Student: The target is a DUF4856 domain-containing protein from Chitinophagaceae.

Target sequence: MQRSTSMWTTCLLAVALLASCKKDSNPSTPSYNVPATYNFAPADSLKAKTILSMIGEMENLINTANSGATISASQLKGMYANTGSYFTDTTFSGTILQLNSSGISLQSLTTSSAQPFILSILDSIAANSASKVAAADGVAGVSERKTLLSANGIYWRQLFTKTMMGVVIGHLTTDVFLKDSLTVADNNAKAHAWDNAFFLWSVPANFPSNRVGVKYWGSYTSQIDSGLVKPVVNLTGVAANTTLLSAFTTGRAATGANDLVTAQKQAGIIINTFEKMETAAILHELNEAKGNLANGASAVVGNLSESLGFVQALKYNTQRNKVTDAQVAAIETMYGTNLYDVTPTQIDNIINVLSALYGWDSVKSYL

Starting binder: MSKLEKLMKALKKKYGFGEFGDEERAEELKKGLKKHPKLIEKLDPEDEEDVAFLVRLFFNIGRMDKFVEEYLKEKEEK

Backbone model:
């Protein structure tokens, strides 16, 4: 009688436990090689790169308003849904990315509860881009810093980008690729899920020695880590580059070895790190807003808009486990309805509430 | 090339620009650094710690004055 021996090369049936004295010797060290960088036999990263390229093309269109372009709501919504052939083909490592024909829709990949909010941002961008007067409190337009602002001080491109980092990139990483996709039987599908999740972090495969093309969460893990360099004691579990790189490489190696327990543990670390990074990014942008108080309202509301976008990322994060819906709603309410009205005291209040919830009081001014 | 240009080149080499907005952030950092000539004088573009500090400023431009003051104090205590 012979049963599967994937833990045992070709041994007969057995309860493995009787033969496994080595289970006691090194339970935390895998029996397979874990590389120092994401240097696996390359799986196709086309899906992740296509998604990132689509977001990038939408950002580029939105930014044309900074030079006076009026932006079409139907074009933005067509790009978001991938209808109407609004994308431009691009090249990645000699491969043409055919965005329009990819079958990928950012709208369908958005956390479903957040789709109406994204659509409202796109409508507001289009409406506000028609303004041909300078931005001011109560007046939508382009600021002296060449940023399209709402009448309430929303920097639309930043709110869009930071919300998308949560409700598309974060959602795909934490709910789809490192959760639902790891429950399938097909190991090639699991490996593709790991590879897509890694490339959605938006760092190159040989990170950290190569940092060319770092974007989105790859940028923010570097930004947050950079704030914790001297004189600050490193935050355990917020040293995000090291934590994410280790979890991605270990989880991918575990998948290749059919070690689902390890892969799921590493996925959990990544999921928890994404929540921490969303919150750290909120604080980072609030600290930057305080630093810009002397540099004028457009700079301050720009940072507040980035912070508010990360509040959306945290709000719609279905894997969030450190703060409740009510606590996030209370944080969002503290920004008020007009960012021009936010005071340094209100900024400090937001920082202090979130810092207390995450245990970051000793480092909150360095995030 | 000026000292400031050497420092910005060292930053770009260390970080590897490619993100949308990096060039704008770099110009904003350069403008802010011009207000801190004492820092420019004391930084060494070949010193890994000094280049790491430039990365910190690059990402934390709103807090530049605070971080520059702290860093210069640390260097003077050496």
């Amino acid at each position: 009688m012979q049963r599967s021996t994937s833990m045992w090369t070709t041994c007969l049936l057995a309860v493995a436990l009787l033969a496994s004295c080595k289970k006691d010797s090194n339970p935390s060290t895998p029996s397979y090689n874990v590389p120092a960088t994401y240097n696996f036999a390359p799986a196709d990263s086309l899906k992740a790169k296509t998604i990132l390229s689509m977001i990038g093309e939408m950002e580029n269109l939105i930014n044309t308003a900074n030079s006076g372009a009026t932006i079409s709501a139907s074009q933005l919504k067509g790009m978001y849904a991938n209808t109407g052939s609004y994308f431009t083909d691009t090249t990645f490592s000699g491969t043409i990315l055919q965005l329009n024909s990819s079958g990928i829709s950012l709208q369908s990949l958005t956390t479903s509860s957040a789709q109406p909010f994204i659509l409202s941002i796109l409508d507001s961008i289009a409406a506000n881009s028609a303004s041909k007067v300078a931005a001011a409190d109560g007046v939508a337009g382009v600021s002296e810093r060449k940023t399209l602002l709402s009448a309430n001080g929303i920097y639309w491109r930043q709110l869009f980008t930071k919300t998308m980092m949560g409700v598309v990139i974060g959602h795909l990483t934490t709910d789809v690729f490192l959760k639902d996709s790891l429950t399938v039987a097909d190991n090639n599908a699991k490996a593709h899920a790991w590879d897509n999740a890694f490339f959605l972090w938006s760092v190159p495969a040989n990170f950290p020695s190569n940092r060319v093309g770092v974007k989105y969460w790859g940028s923010y893990t570097s930004q947050i880590d950079s704030g914790l360099v001297k004189p600050v004691v490193n935050l355990t579990g917020v040293a995000a580059n090291t934590t994410l790189l280790s979890a991605f490489t270990t989880g991918r190696a575990a998948t290749g070895a059919n070690d689902l327990v390890t892969a799921q543990k590493q996925a959990g670390i990544i999921i928890n790190t994404f929540e921490k990074m969303e919150t750290a990014a909120i604080l980072h942008e609030l600290n930057e807003a305080k630093g810009n108080l002397a540099n004028g309202a457009s700079a301050v509301v720009g940072n507040l808009s980035e912070s508010l976008g990360f509040v959306q990322a945290l709000k719609y994060n279905t894997q969030r486990n450190k703060v409740t819906d009510a606590q996030v709603a209370a944080i969002e309410t503290m920004y008020g309805t007009n960012l021009y009205d936010v005071t340094p005291t209100q900024i400090d209040n937001i920082i202090n509430v979130l810092s207390a919830l995450y245990g970051w009081d000793s480092v909150k001014s360095y995030l | 090339m000026s000292k400031l240009e050497k420092l910005m080149k060292a930053l770009k080499k260390k970080y590897g620009f490619g993100e949308f907005g990096d060039e704008e952030r770099a110009e904003e950092l350069k403008k802010g650094l011009k207000k801190h000539p004492k820092l420019i004088e004391k930084l060494d573009p070949e010193d890994e710690e000094d280049v790491a500090f430039l990365v910190r400023l690059f990402f934390n431009i709103g807090r530049m004055d605070k971080f520059v003051e702290e860093y210069l104090k640390e260097k003077e205590e050496k």

Tutor: All structures and outcomes here are computed predictions, untested by experiment.

Student: The binder's loop residue Gly62 hydrogen-bonds through its backbone to target Glu288. Is the G62S variant predicted to bind less well than the start?

Tutor: No, better. Ser62 hydrogen-bonds to Glu288 and rests against target Gly291, so a small polar side chain seems to fit. This design becomes the template for further edits.

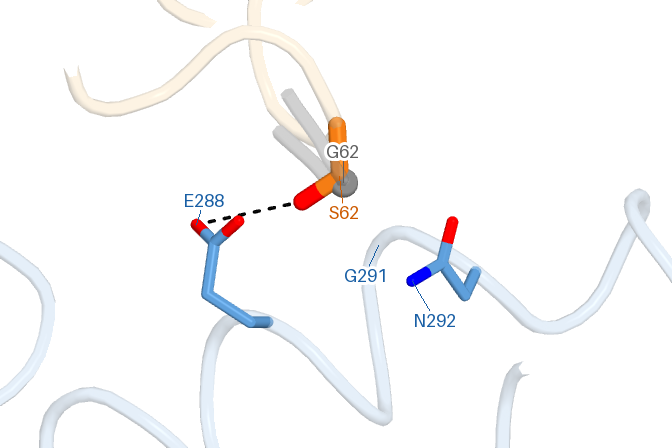
G62S near target Glu288, Gly291 and Asn292, with the old side chain gray, the new orange and target residues blue. Only one of the repeated predictions is pictured each time, with dashes for its possible hydrogen bonds; a bond that most other predictions lack is treated as absent in the text.

Student: Binder Phe59, in helix 4, lies against target Ser222 and Gln223. Binder Arg63, in the following loop, forms a salt bridge with target Glu288, touches Asn287, and hydrogen-bonds to His284 and the Ser365 and Leu367 backbones. Do F59L and R63L together reduce predicted affinity?

Tutor: Yes, greatly. The binder cannot be placed reliably, so its new contacts are unknown. Leucine cannot make arginine's polar bonds, though either edit could be responsible.

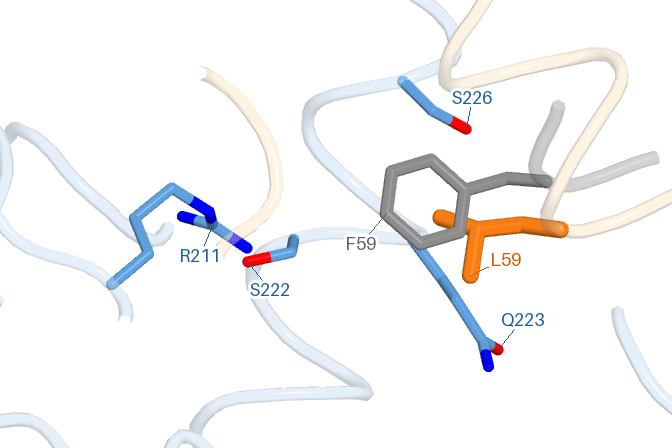
F59L with target Arg211, Ser222, Gln223 and Ser226.

Student: Binder Asn60, in helix 4, grazes target Ser226, His284 and Glu288, while Lys66, in helix 5, grazes target Ser365. Assess whether N60S with K66R damages binding.

Tutor: It doesn't; predicted binding improves, and both edits join the template. Ser60 only brushes Glu288, while Arg66 hydrogen-bonds to Ser365's backbone and side chain. Those bonds may help, but so may the smaller serine.

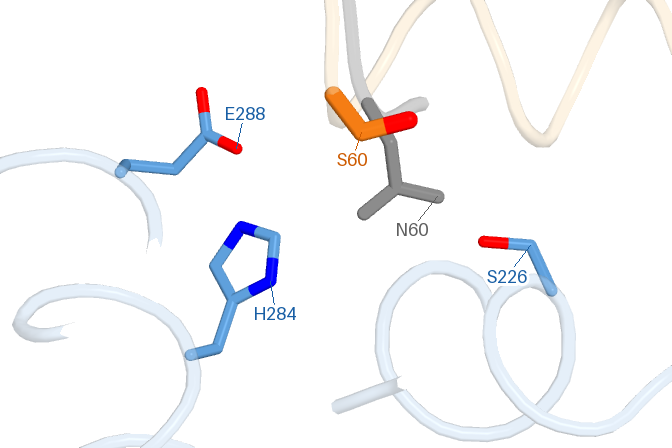
N60S with target Ser226, His284 and Glu288.

Student: Binder Phe20, in a loop, contacts target Glu59, Asn60 and Lys215, and Arg56, in helix 4, meets target Ser226. Can the design with F20Y and R56Y out-bind the template?

Tutor: Yes, it is predicted to, and both edits are kept. Tyr20 touches target Asn63. Tyr56 covers target Ser226 and Gly227 and hydrogen-bonds to the Tyr366 backbone. A flat ring plausibly suits the helix surface that glycine leaves open, though the edits' contributions aren't separated.

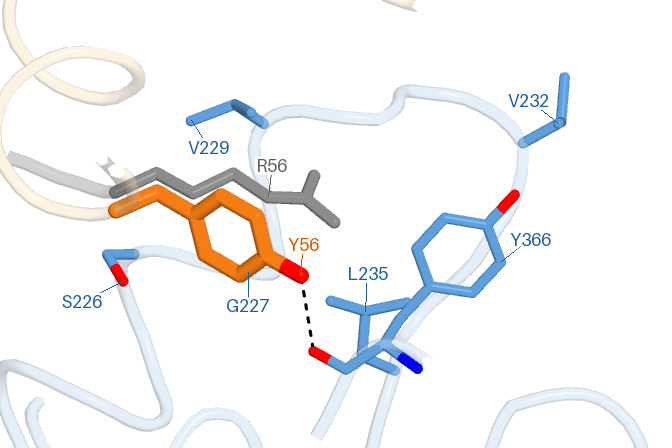
R56Y with target residues including Ser226, Gly227 and Tyr366.

Student: Binder Tyr56 holds those contacts, and Ser60 skims target His284 and Glu288. Does the variant reverting both, Y56R with S60N, bind less well than the template?

Tutor: Yes, far less well in the prediction. Both restored residues make only glancing contacts. Losing the ring's packing and hydrogen bond probably matters, and Asn60 may add to the cost.

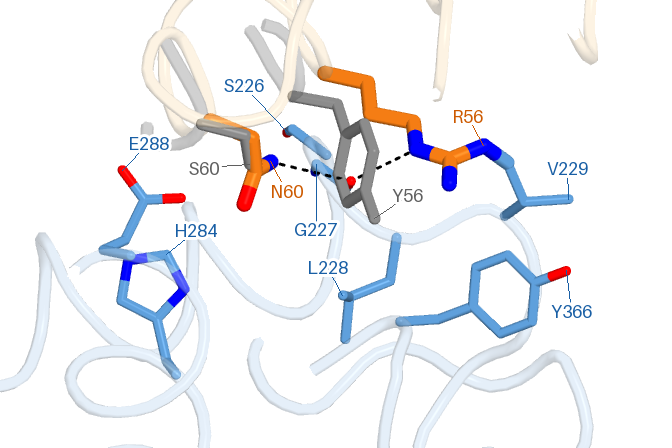
Y56R and S60N with target residues including Ser226, Glu288 and Tyr366.

Student: Binder Arg63 still links target His284, Asn287, Glu288, Ser365 and Leu367. Does R63K reduce predicted affinity?

Tutor: Yes, sharply. Lysine retains only the Asn287 contact and the bond to Leu367's backbone. Positive charge alone seems insufficient: arginine's forked guanidinium group can reach several partners at once.

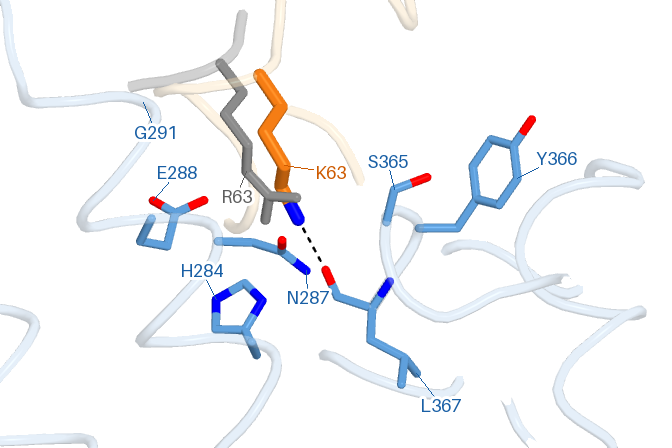
R63K with target residues including Asn287, Glu288 and Leu367.

Student: Besides Arg63's network, binder Glu74 in helix 5 has a salt bridge to target Lys230. Assess whether R63D with E74N damages binding.

Tutor: It does; modelled binding suffers. Asp63 finds no lasting partner, while Asn74 touches target Pro231 and bonds to its backbone. Both salt bridges disappear, and aspartate is probably unwelcome beside the target's acidic Glu288.

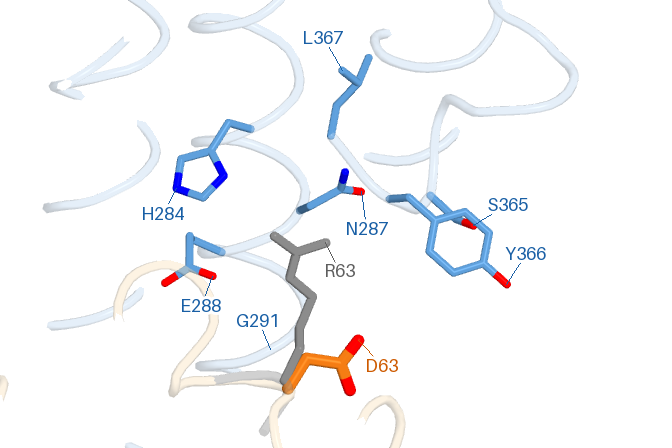
R63D with target residues including His284 and Glu288.

Student: Binder Gly16, in a loop, bonds backbone to backbone with target Gly213, and Tyr56 spans target Ser226, Gly227 and Tyr366. Can the design with G16N and Y56F out-bind the template?

Tutor: No, it is predicted to fall short. Phe56 keeps the packing but lacks the hydroxyl that bonds to Tyr366. Asn16 leans on target Arg211, and the loop loses its backbone bonds to target Gly213 and Val214. Either loss could explain it.

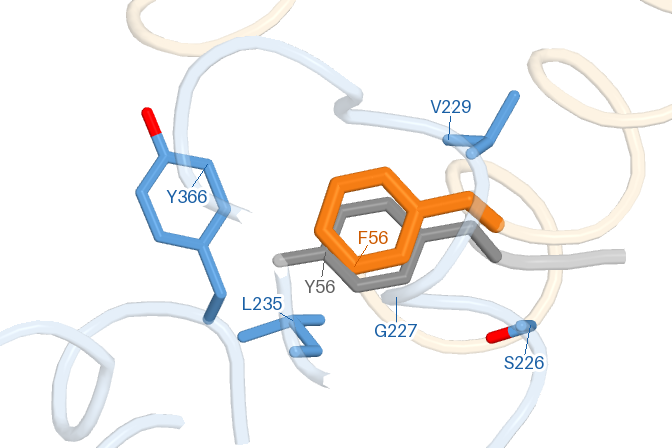
Y56F with target residues including Ser226, Gly227 and Tyr366.

Student: Binder Val55, in helix 4, touches target Ser226, and Arg63 has its network around target Glu288. Does the variant with V55Y and R63N bind less well than the template?

Tutor: Yes, less well as modelled. Tyr55 contacts target Ser222 and Ser226, while binder Asn63 hydrogen-bonds to target Glu288 and the Asn287 backbone. The binder shifts position, perhaps from added bulk or the missing arginine.

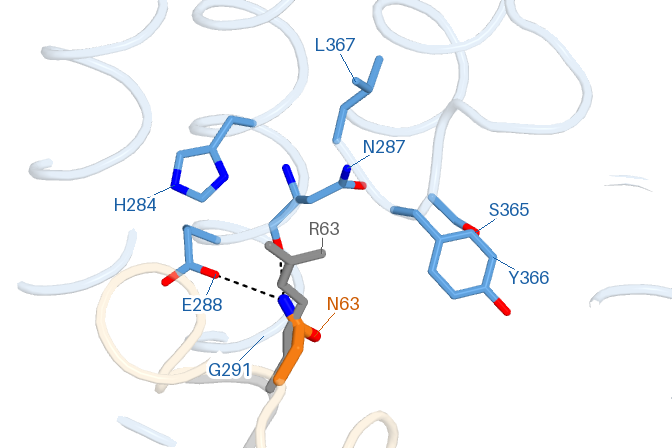
R63N with target residues including Asn287 and Glu288.

Student: Does R63G, at that same binder position facing target Glu288, reduce predicted affinity?

Tutor: Yes, it reduces it. Glycine makes no persistent contact, again suggesting that arginine's network matters. The contacts don't explain why it costs less than lysine.

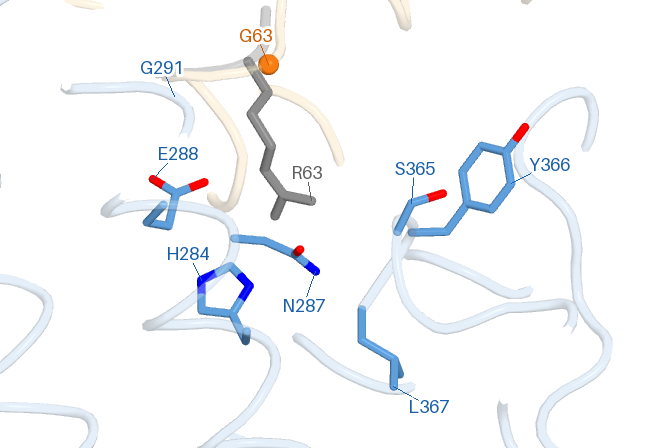
R63G with target residues including His284, Glu288 and Ser365.

Student: Binder Lys14, in helix 1, bonds through its backbone to target Arg211, bringing like charges close. Binder Arg66 bonds to target Ser365. Assess whether K14S with R66K damages binding.

Tutor: It doesn't; predicted binding is about level, and the template stays. Ser14 keeps the backbone bond without the repulsion, while Lys66 loses hold of the target. The effects may cancel, or both may be small.

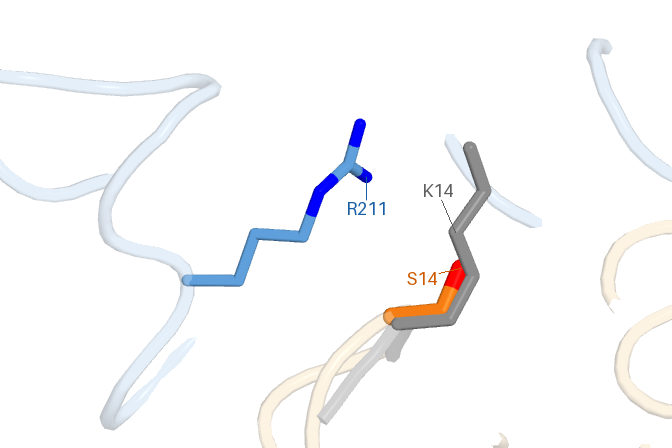
K14S with target Arg211.

Student: Binder Phe67, in helix 5, sits against target Tyr366. Can the F67E variant out-bind the template?

Tutor: No, its predicted binding falls short. Glu67 gains a salt bridge with target Lys230, but that apparently cannot replace the aromatic packing. Some contacts around binder Tyr15 and Gly16 also go.

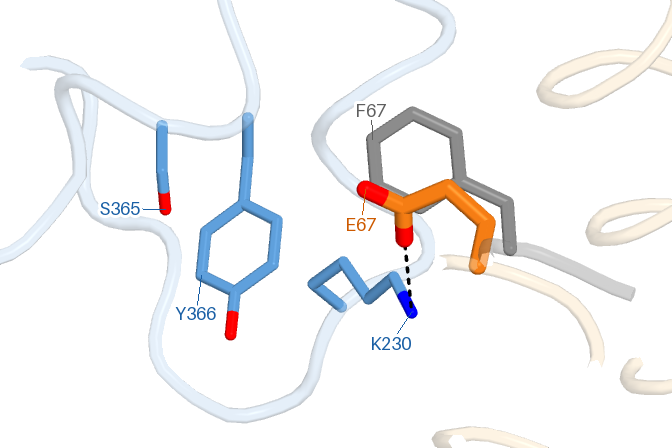
F67E with target Lys230, Ser365 and Tyr366.

Student: Binder Tyr20 touches target Asn63, and Phe67 touches target Tyr366. Does the variant pairing Y20P with F67E bind less well than the template?

Tutor: Yes, it is expected to. Pro20 merely grazes target Val214, Glu67 again pairs with target Lys230, and the binder sits differently. Since F67E hurts alone, proline's share is unclear.

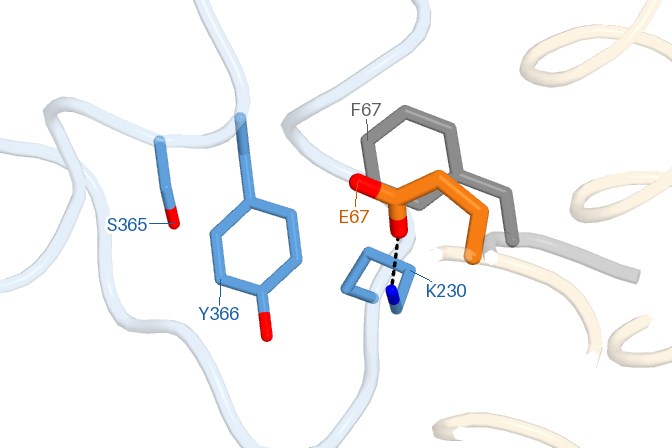
F67E in the paired design, with target Lys230, Ser365 and Tyr366.

Student: Binder Glu70, in helix 5, hydrogen-bonds to target Tyr366, next to Arg63's partners. Do R63A and E70D reduce predicted affinity?

Tutor: Yes, by a lot. Ala63 only skims target Asn287, Glu288 and Gly291, and Asp70 scarcely reaches Tyr366. Both are probably too short, and backbone bonds to target Arg211, Gly213 and Val214 vanish too.

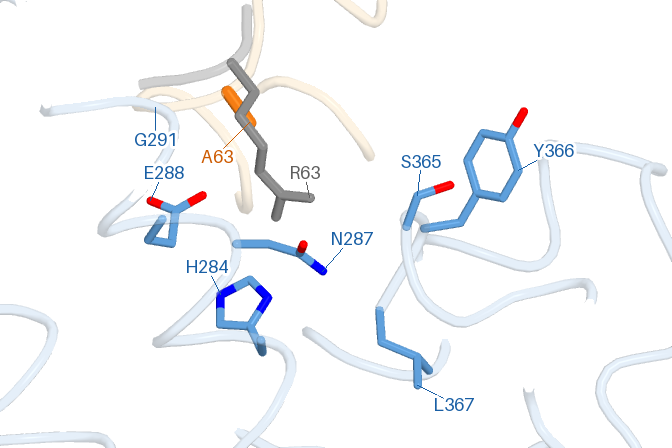
R63A with target residues including Asn287, Glu288 and Gly291.

Student: Binder Tyr56 meets target Ser226, Gly227 and Tyr366. Binder Phe59 rests on target Gln223 and bonds through its backbone to His284. Assess whether Y56V with F59L damages binding.

Tutor: It does; predicted binding suffers badly. Val56 touches target Ser226 and Val229 but loses Gly227 and Tyr366, while Leu59 keeps the same partners. Smaller aliphatic side chains may cover this surface less well than rings.

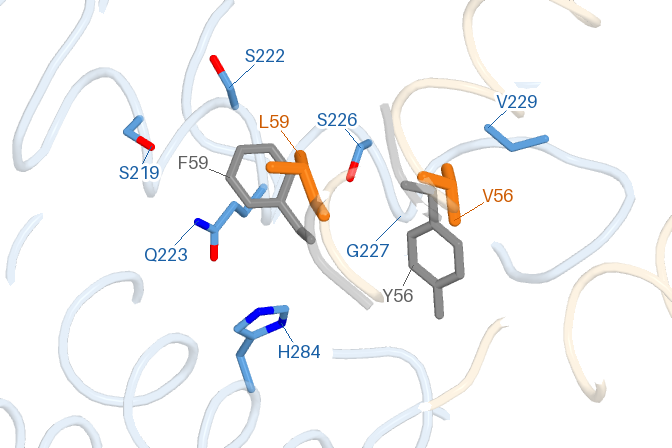
Y56V and F59L with target residues including Gln223, Ser226 and Val229.

Student: Which design is best overall?

Tutor: The template carrying F20Y, R56Y, N60S, G62S and K66R. It is predicted to bind far better than the start, with a confidently modelled interface.

Final binder: MSKLEKLMKALKKKYGFGEYGDEERAEELKKGLKKHPKLIEKLDPEDEEDVAFLVYLFFSISRMDRFVEEYLKEKEEK

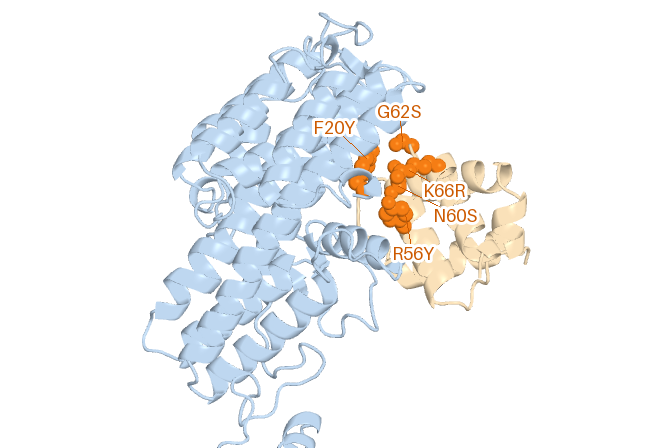
The final complex, with the target pale blue, the binder pale orange and changed side chains as orange spheres.

Student: What does this target want from a binder?

Tutor: The predictions favor arginine at binder position 63, tying target His284 and Glu288 to the target's C-terminal backbone, with a small hydrogen-bonding serine at 62. They favor an aromatic ring at 67 against target Tyr366. From combined edits only, they also favor tyrosine at 56, phenylalanine at 59, serine at 60 and glycine at 16 for backbone pairing. The case for binder Tyr20 and Arg66 is less clear.

They argue against replacing Arg63, even with lysine, shrinking the helix 4 aromatics together, or trading Phe67's packing for a salt bridge.